# Interface chemistry of a nanobody against UDP-N-acetylglucosamine 2-epimerase domain-containing protein

The target was the UDP-N-acetylglucosamine 2-epimerase domain-containing protein from Bacteria, possibly a single domain of it.

Target sequence: MKRQAILIFSHELTGEQKKELKDKWGVNRIVPMPEDILETWGNVPPEIPSLKGFVRPVLEWLVKVAFPDDVVLVQGDFGATFIVVNFSLKLGLVPVYSTTKRDVTEEAYPGGEVRQNRIFKHQMFRRYEE

Starting nanobody sequence: QVQLVESGGGLVQAGGSLRLSCAASGRTSDIVTMGWFRQAPGKEREFVAVVYVAQGTTDYAHSVKGRFTISRDNAKNTVYLQMNSLKPEDTAVYYCAVEVLSDDVDLEPYWGQGTQVTVSS

Predicted complex (target, then binder):
């Protein structure tokens, strides 16, 4: 079976992230969330005390598309992430998240001014550990 | 919530074949995996084979790979284990098992009562 990276992640992957998935994780296919699942994942209500019913459609979708040993990138609401990561492990998947490092770049402006910009850059995908 | 009925066990000579069947009934729409385990006298229950329902992907214990084939009939919610080239060490009670996506968003196992397979020398 070809290894997939299933995205439970609200942002687009960067070129660096795609390269790492291919080179380091052996991934040859990216599976993004369909629109309805993305809307659910991106809009976790802060007012409800339990997320299990709310995230169930995400888990049902995951069951339908995932193969054993697939990589699952899971980032979002802390509580929803915890549920999806635990379920992914039980399903025999490899849940990961992107680590970042603050980077400082300098940009020269017309007139000779130099300004510092601080951004967060992807460093690696790290497994959620049991 | 899910009930499993195994059939097809029995006595067979070494080198022979048997086909086990397991029919699932009840709340079957959330079945994620269907598979087989076995337990020989005095030993721990061990994995034999599994099929992932949505994708049709199969996996096997090393000891049965190439001899056993798991398959599924979607219309009947039935899983089969074709056992070829049987050996005395395959003698065991064979259990059907399924994992179901529960209301509590967990994978819950359900087990059949088992069917005896005896392979004589």
């Amino acid at each position: 079976m070809k290894r997939q990276a299933i995205l439970i992640f609200s942002h687009e992957l960067t070129g660096e992230q795609k390269k790492e998935l291919k080179d380091k994780w052996g991934v040859n296919r990216i599976v993004p969330m369909p629109e309805d699942i993305l809307e659910t994942w991106g809009n976790v209500p802060p007012e409800i005390p339990s997320l299990k019913g709310f995230v169930r459609p995400v888990l049902e979708w995951l069951v339908k598309v995932a193969f054993p040993d697939d990589v699952v990138l899971v980032q979002g609401d802390f509580g929803a992430t915890f549920i999806v990561v635990n379920f992914s492990l039980k399903l025999g998947l490899v849940p990961v998240y992107s680590t970042t490092k603050r980077d400082v770049t300098e940009e020269a402006y017309p007139g000779g001014e130099v300004r510092q910009n601080r951004i967060f850059k992807h460093q690696m995908f790290r497994r959620y550990e049991e | 919530q899910v009930q499993l009925v195994e059939s097809g066990g029995g006595l067979v000579q070494a080198g022979g074949s048997l086909r086990l069947s397991c029919a699932a009934s009840g709340r079957t729409s959330d079945i994620v995996t269907m598979g087989w385990f076995r337990q020989a006298p005095g030993k721990e229950r061990e994995f034999v084979a599994v099929v992932y329902v949505a994708q049709g992907t199969t996996d096997y214990a090393h000891s049965v790979k190439g001899r056993f084939t798991i398959s599924r009939d979607n219309a009947k919610n039935t899983v089969y284990l074709q056992m070829n080239s049987l050996k005395p060490e395959d003698t065991a009670v064979y259990y059907c098992a399924v994992e179901v996506l529960s209301d509590d968003v967990d994978l819950e196992p359900y087990w059949g009562q088992g069917t005896q397979v005896t392979v004589s020398s």

Every structure and every effect on binding described here was computed, not measured at the bench. Residues are numbered sequentially along each chain as shown.

## CDR3 and its CDR2 neighbour

The first variant carried two replacements, Y to W at position 52 in CDR2 and V to D at position 105 in CDR3. Predicted affinity rose, and both were carried forward. Binder Y52 had rested against target P68, and W52 did the same. V105 had lain against target K52, R56 and L59; D105 kept L59, formed a salt bridge with R56 and hydrogen-bonded through its side chain to the backbone of G53. The new charge pairing plausibly helped, but the two replacements were not separated.

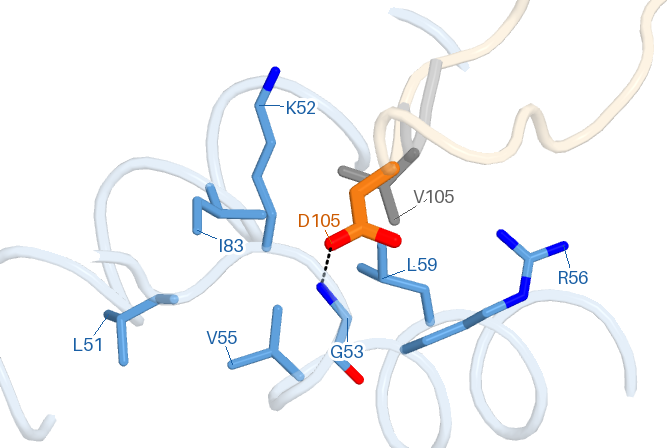
V to D at position 105, with the old side chain in gray, the new one in orange and target residues including G53, R56 and L59 in blue. Here and below, any dashes link polar atoms that lie close in one sampled model; some don't hold up in repeat predictions, and the text doesn't count them.

The next variant replaced L with F at position 107, also in CDR3. The modelled interface deteriorated sharply, and the parent was kept. Binder L107 had sat among target F87, K90 and L91, whereas F107 could not be placed reliably. The larger aromatic ring may not have fitted the space that leucine filled, though without a dependable model this stays a guess.

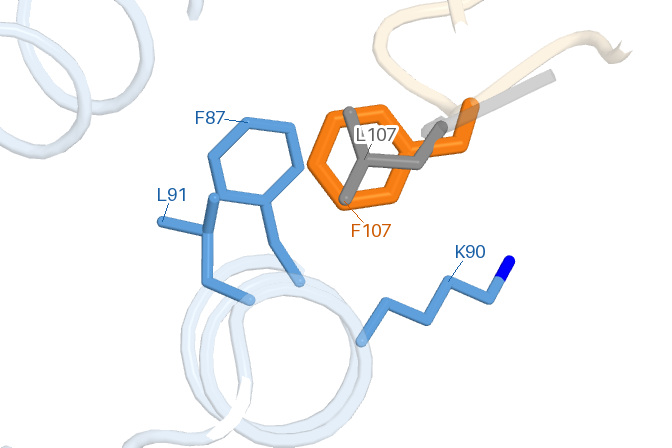
L to F at position 107, with target residues F87, K90 and L91.

L to Y at position 101, in the same loop, was predicted to be damaging, and the parent stood. Binder L101 had touched target R56, L59, E60 and F87, and its backbone had hydrogen-bonded to R56. Y101 kept only R56 and F87. Elsewhere, binder D30 lost its salt bridge with R56, and Q55 moved from F67 to K64. The bulkier, more polar side chain probably suited this site less well than leucine.

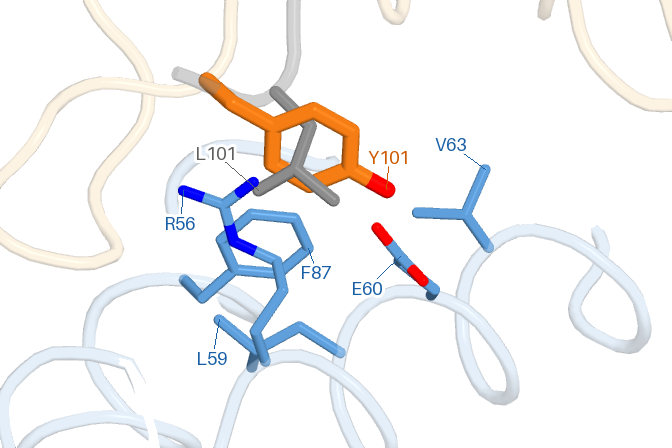
L to Y at position 101, with target residues R56, L59, E60, V63 and F87.

Another variant combined D to S at position 105 with D to Y at position 106. Computed binding went down, and neither was kept. In the parent, D105 had paired with target R56 and D106 with target K90. S105 instead contacted K52 and hydrogen-bonded to its backbone, while Y106 only grazed F87. Losing two negative charges beside basic target residues is a likely reason, although the share of each is unknown.

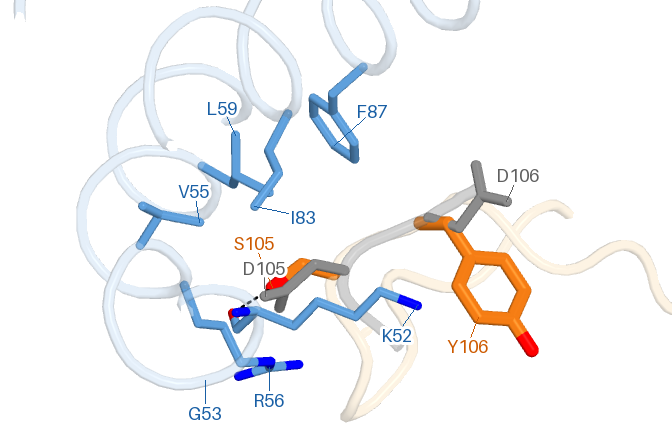
D to S at position 105 and D to Y at position 106, with target residues including K52, R56 and F87.

L to D at position 101 was then joined with S to A at position 102. This pair was predicted to be severely damaging, and the parent remained. Both parent residues had offered backbone hydrogen bonds to target R56, and L101 had also lain against R56, L59, E60 and F87. Neither new residue had a trustworthy position in the model. A charged group in leucine's largely greasy surroundings may have been costly, but the effect of A102 cannot be told apart.

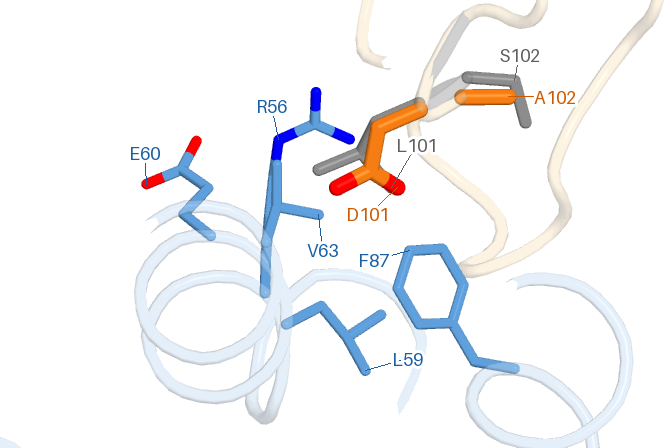
L to D at position 101 and S to A at position 102, laid onto the earlier design's pose, with target residues including R56, L59 and F87.

D to G at position 103 was paired with D to L at position 105. Predicted affinity fell, so both were dropped. Residue 103 made only slight contact with target R56 before and after. L105 gained contacts with K52 and I83 and kept R56 and L59, but the salt bridge with R56 and the hydrogen bond to the G53 backbone disappeared. The added greasy contact apparently did not repay the lost charge pairing, though G103 may also have contributed.

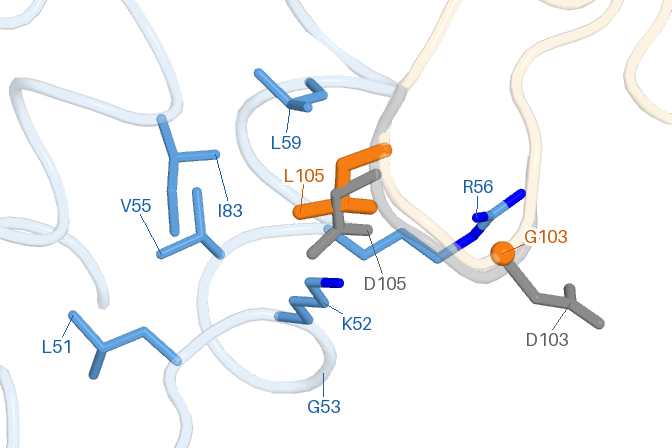
D to G at position 103 and D to L at position 105, with target residues including K52, G53, R56 and I83.

## The CDR2 edge, CDR1 and CDR3

The following variant replaced T with A at position 57 in CDR2 and E with L at position 99 in CDR3. The modelled interface improved, and the pair joined the parent. T57 had leaned on target P68; A57 met F67 instead, while binder D59 now reached P68. Residue 99 stayed at the margin of K90 throughout. Binder L101 lost its backbone hydrogen bond to R56 and its contacts with L59 and E60, so the contacts do not readily explain the gain. A small nonpolar residue beside F67 may have helped, but credit cannot be assigned.

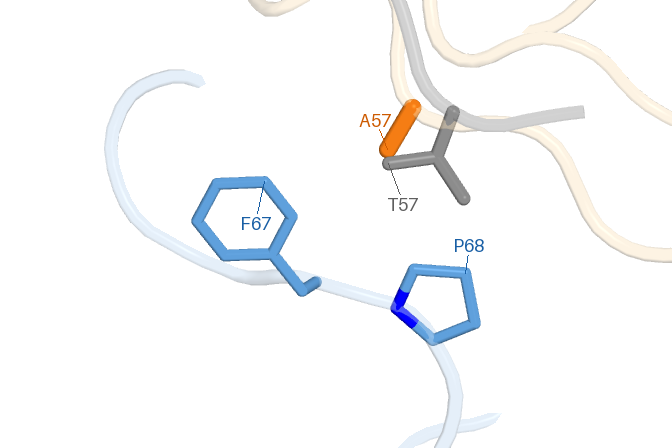
T to A at position 57, with target residues F67 and P68.

T to F at position 33 in CDR1 was combined with L to Y at position 101. Computed binding dropped heavily, and the parent was retained. T33 had only skimmed target L91, and L101 had rested on R56 and F87; neither replacement was modelled with any certainty. Crowding from two large rings is possible. Y101 had been unfavourable alone in an earlier parent, but the added harm cannot be pinned on F33.

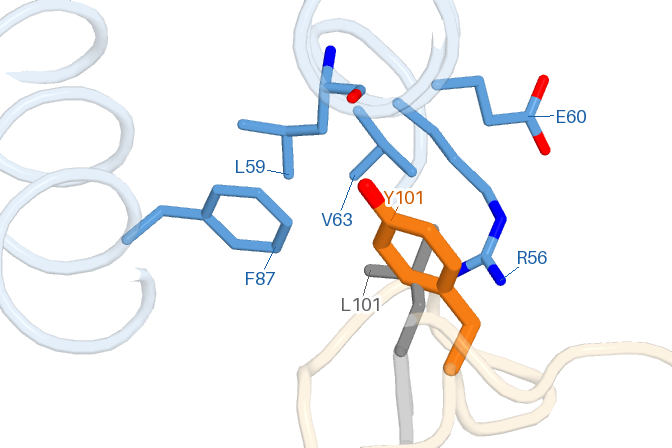
L to Y at position 101, laid onto the earlier design's pose, with target residues R56, L59, E60, V63 and F87.

Q to T at position 55 in CDR2 came together with D to N at position 105. The combination was predicted to be disadvantageous and was discarded. The side chain of Q55 had hydrogen-bonded to the backbone of target V63 and A66 and touched F67; T55 kept F67 and gained V65, but lost both hydrogen bonds. N105 hydrogen-bonded to R56 and to the K52 backbone, in place of the salt bridge and the G53 bond. Neutral asparagine probably paired less strongly with R56, yet T55 may share the blame.

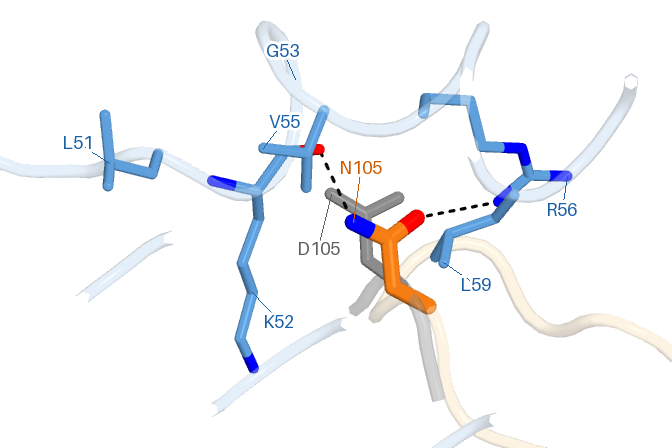
D to N at position 105, with target residues including K52, G53, R56 and L59.

## The CDR2 face around P68

D to V at position 59 in CDR2, made alone, was predicted to be advantageous, and V59 entered the parent. Both residues lay against target P68, so the listed contact did not change. The likely difference is polarity: nonpolar valine should suit a proline surface better than charged aspartate.

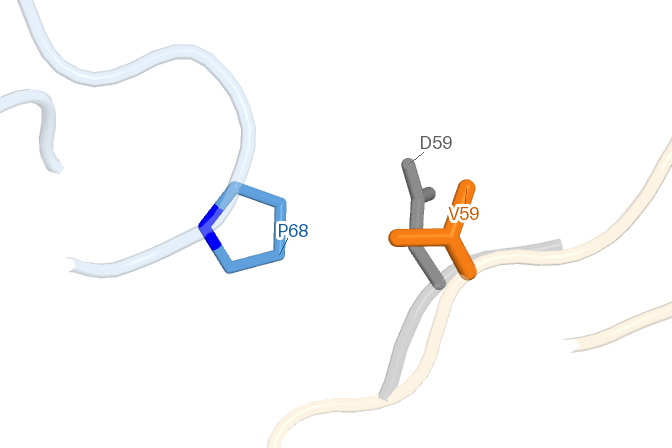
D to V at position 59, with target residue P68.

The next variant joined W to R at position 52 with Q to I at position 55. Predicted affinity declined, and the parent was unchanged. W52 had by now spread over target A66, F67, P68, L91 and L93. R52 kept only L91 from that set, adding side-chain hydrogen bonds to the backbone of V63 and A66. I55 touched K64 and F67 but lost the hydrogen bonds that Q55 had made to those same two backbones. A charged side chain probably replaced tryptophan poorly on this greasy patch, though I55 confounds the result.

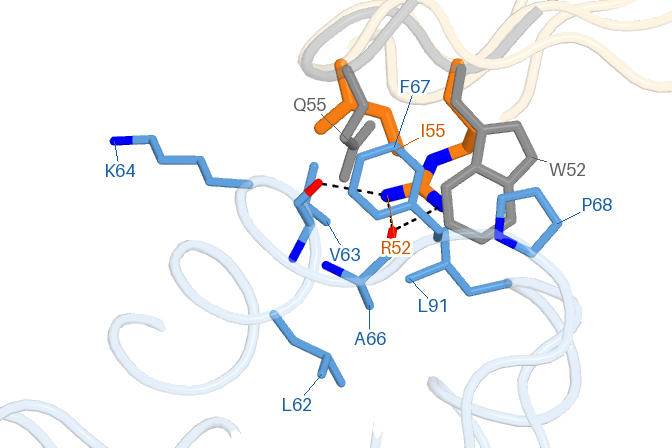
W to R at position 52 and Q to I at position 55, with target residues including V63, A66, F67, P68 and L91.

A to Y at position 57 made the modelled interface worse, and A57 stayed. Y57 kept the contacts with target F67 and P68 and added M1. Around it, however, W52 lost L93, V59 lost P68 and D105 no longer lay against R56, while D30 came near the like-charged E60. The bulk of tyrosine may have disturbed its neighbours.

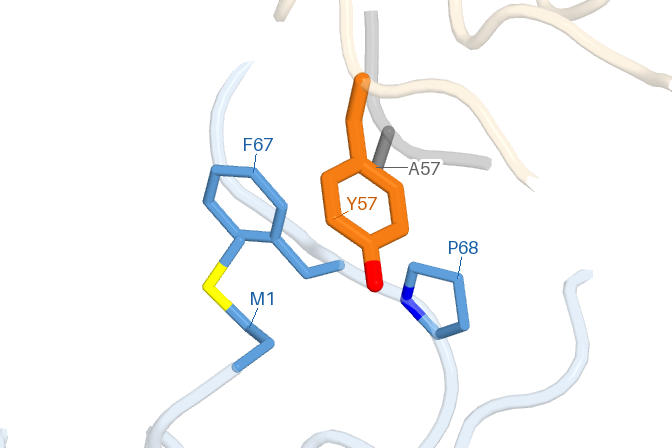
A to Y at position 57, with target residues M1, F67 and P68.

## The CDR3 acids and position 52

D to E at position 105 left predicted affinity essentially unchanged, and the parent kept D105. Aspartate had bridged to target R56 and hydrogen-bonded to the G53 backbone. Glutamate's side chain instead hydrogen-bonded to the backbone of G53, F54, V55 and R56, and it touched K52, G53, V55, R56 and L59. Retaining an acidic group probably explains why the longer side chain was tolerated.

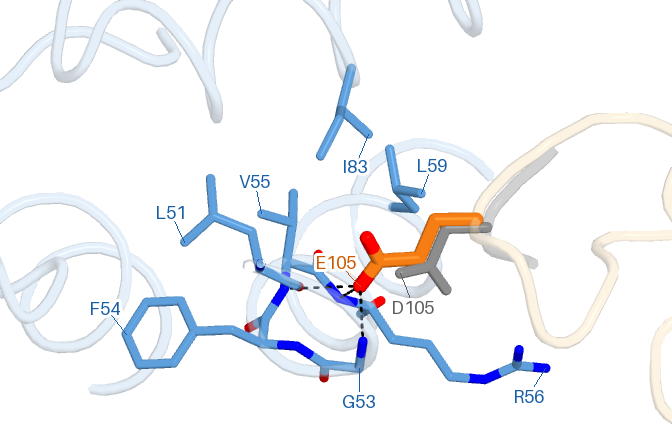
D to E at position 105, with target residues including G53, F54, V55, R56 and L59.

D to E at position 106 was tested with L to W at position 107. The pair was predicted to be badly damaging, and the parent held. E106 lost the salt bridge with target K90 and merely brushed K52. W107 gained K52, I83 and a backbone hydrogen bond to K90, but gave up L91. D105 also lost its salt bridge with R56 and its G53 hydrogen bond, while D103 gained a salt bridge with R56. The large tryptophan may have shifted the loop, though E106 could have contributed.

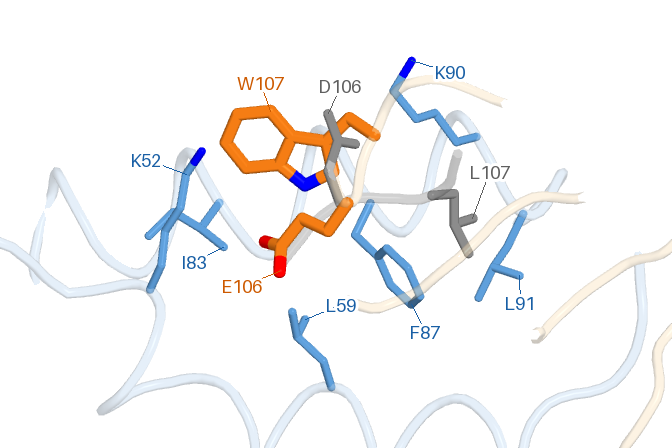
D to E at position 106 and L to W at position 107, with target residues including K52, F87, K90 and L91.

W to R at position 52, now alone, again lowered computed binding, and W52 was retained. R52 kept target P68 and L91 and hydrogen-bonded to the backbone of A66 and L91, but contacts with the side chains of F67 and L93 were lost. This isolated arginine as unfavourable here, plausibly because it covers a greasy surface less well than an aromatic ring.

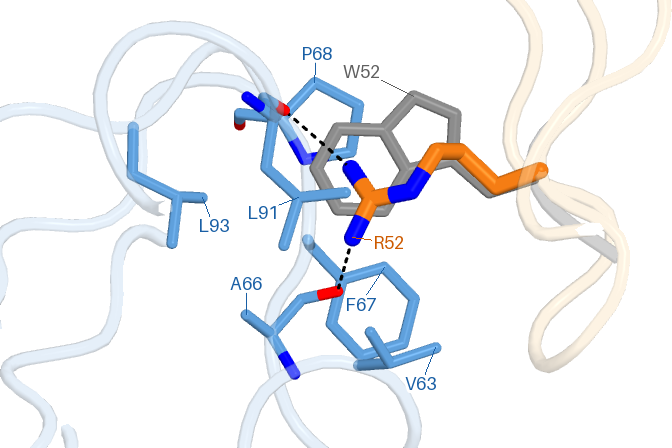
W to R at position 52, with target residues V63, A66, F67, P68, L91 and L93.

The best design overall was therefore the parent that carried W52, A57, V59, L99 and D105, and its predicted affinity was far above that of the starting nanobody.

Final nanobody sequence: QVQLVESGGGLVQAGGSLRLSCAASGRTSDIVTMGWFRQAPGKEREFVAVVWVAQGATVYAHSVKGRFTISRDNAKNTVYLQMNSLKPEDTAVYYCAVLVLSDDDDLEPYWGQGTQVTVSS

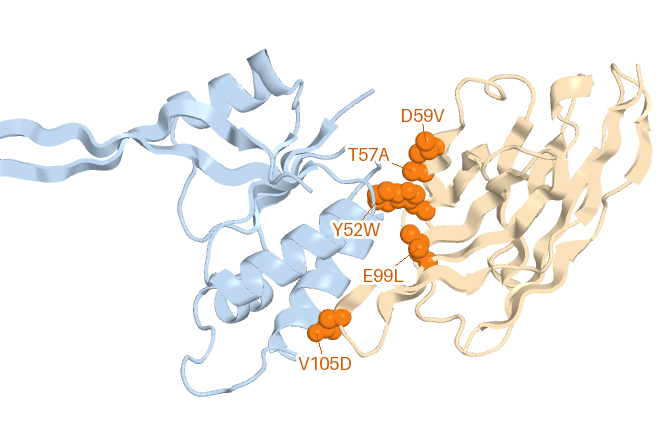
The whole final complex, with the target in pale blue, the binder in pale orange and the side chains that differ from the start as orange spheres.

## What this target wants from a binder

The predictions favor a CDR2 face that is largely nonpolar. Position 52 seems to want a broad aromatic residue over A66, F67, P68, L91 and L93, and arginine should be avoided there; the advantage of W over Y was never isolated. Position 57 favors a small residue over tyrosine, and position 59 favors valine over aspartate against P68. Q55 is best kept for its hydrogen bonds to the V63 and A66 backbone, although its replacements were tested only in company.

In CDR3, the predictions favor an acid at position 105, close to R56: aspartate and glutamate scored alike, while every variant with a neutral residue there fell behind, sometimes with a second change. D106 appears useful for its salt bridge with K90, a lesson drawn only from paired replacements. Leucine is preferred at position 101, near R56 and F87, over tyrosine and probably aspartate. Leucine also suits position 107, between F87, K90 and L91, where phenylalanine was strongly disfavored and tryptophan fared badly alongside E106. D30 and D104, which pair with R56 and K52 in the final model, were never varied, so their value remains an inference from contacts alone.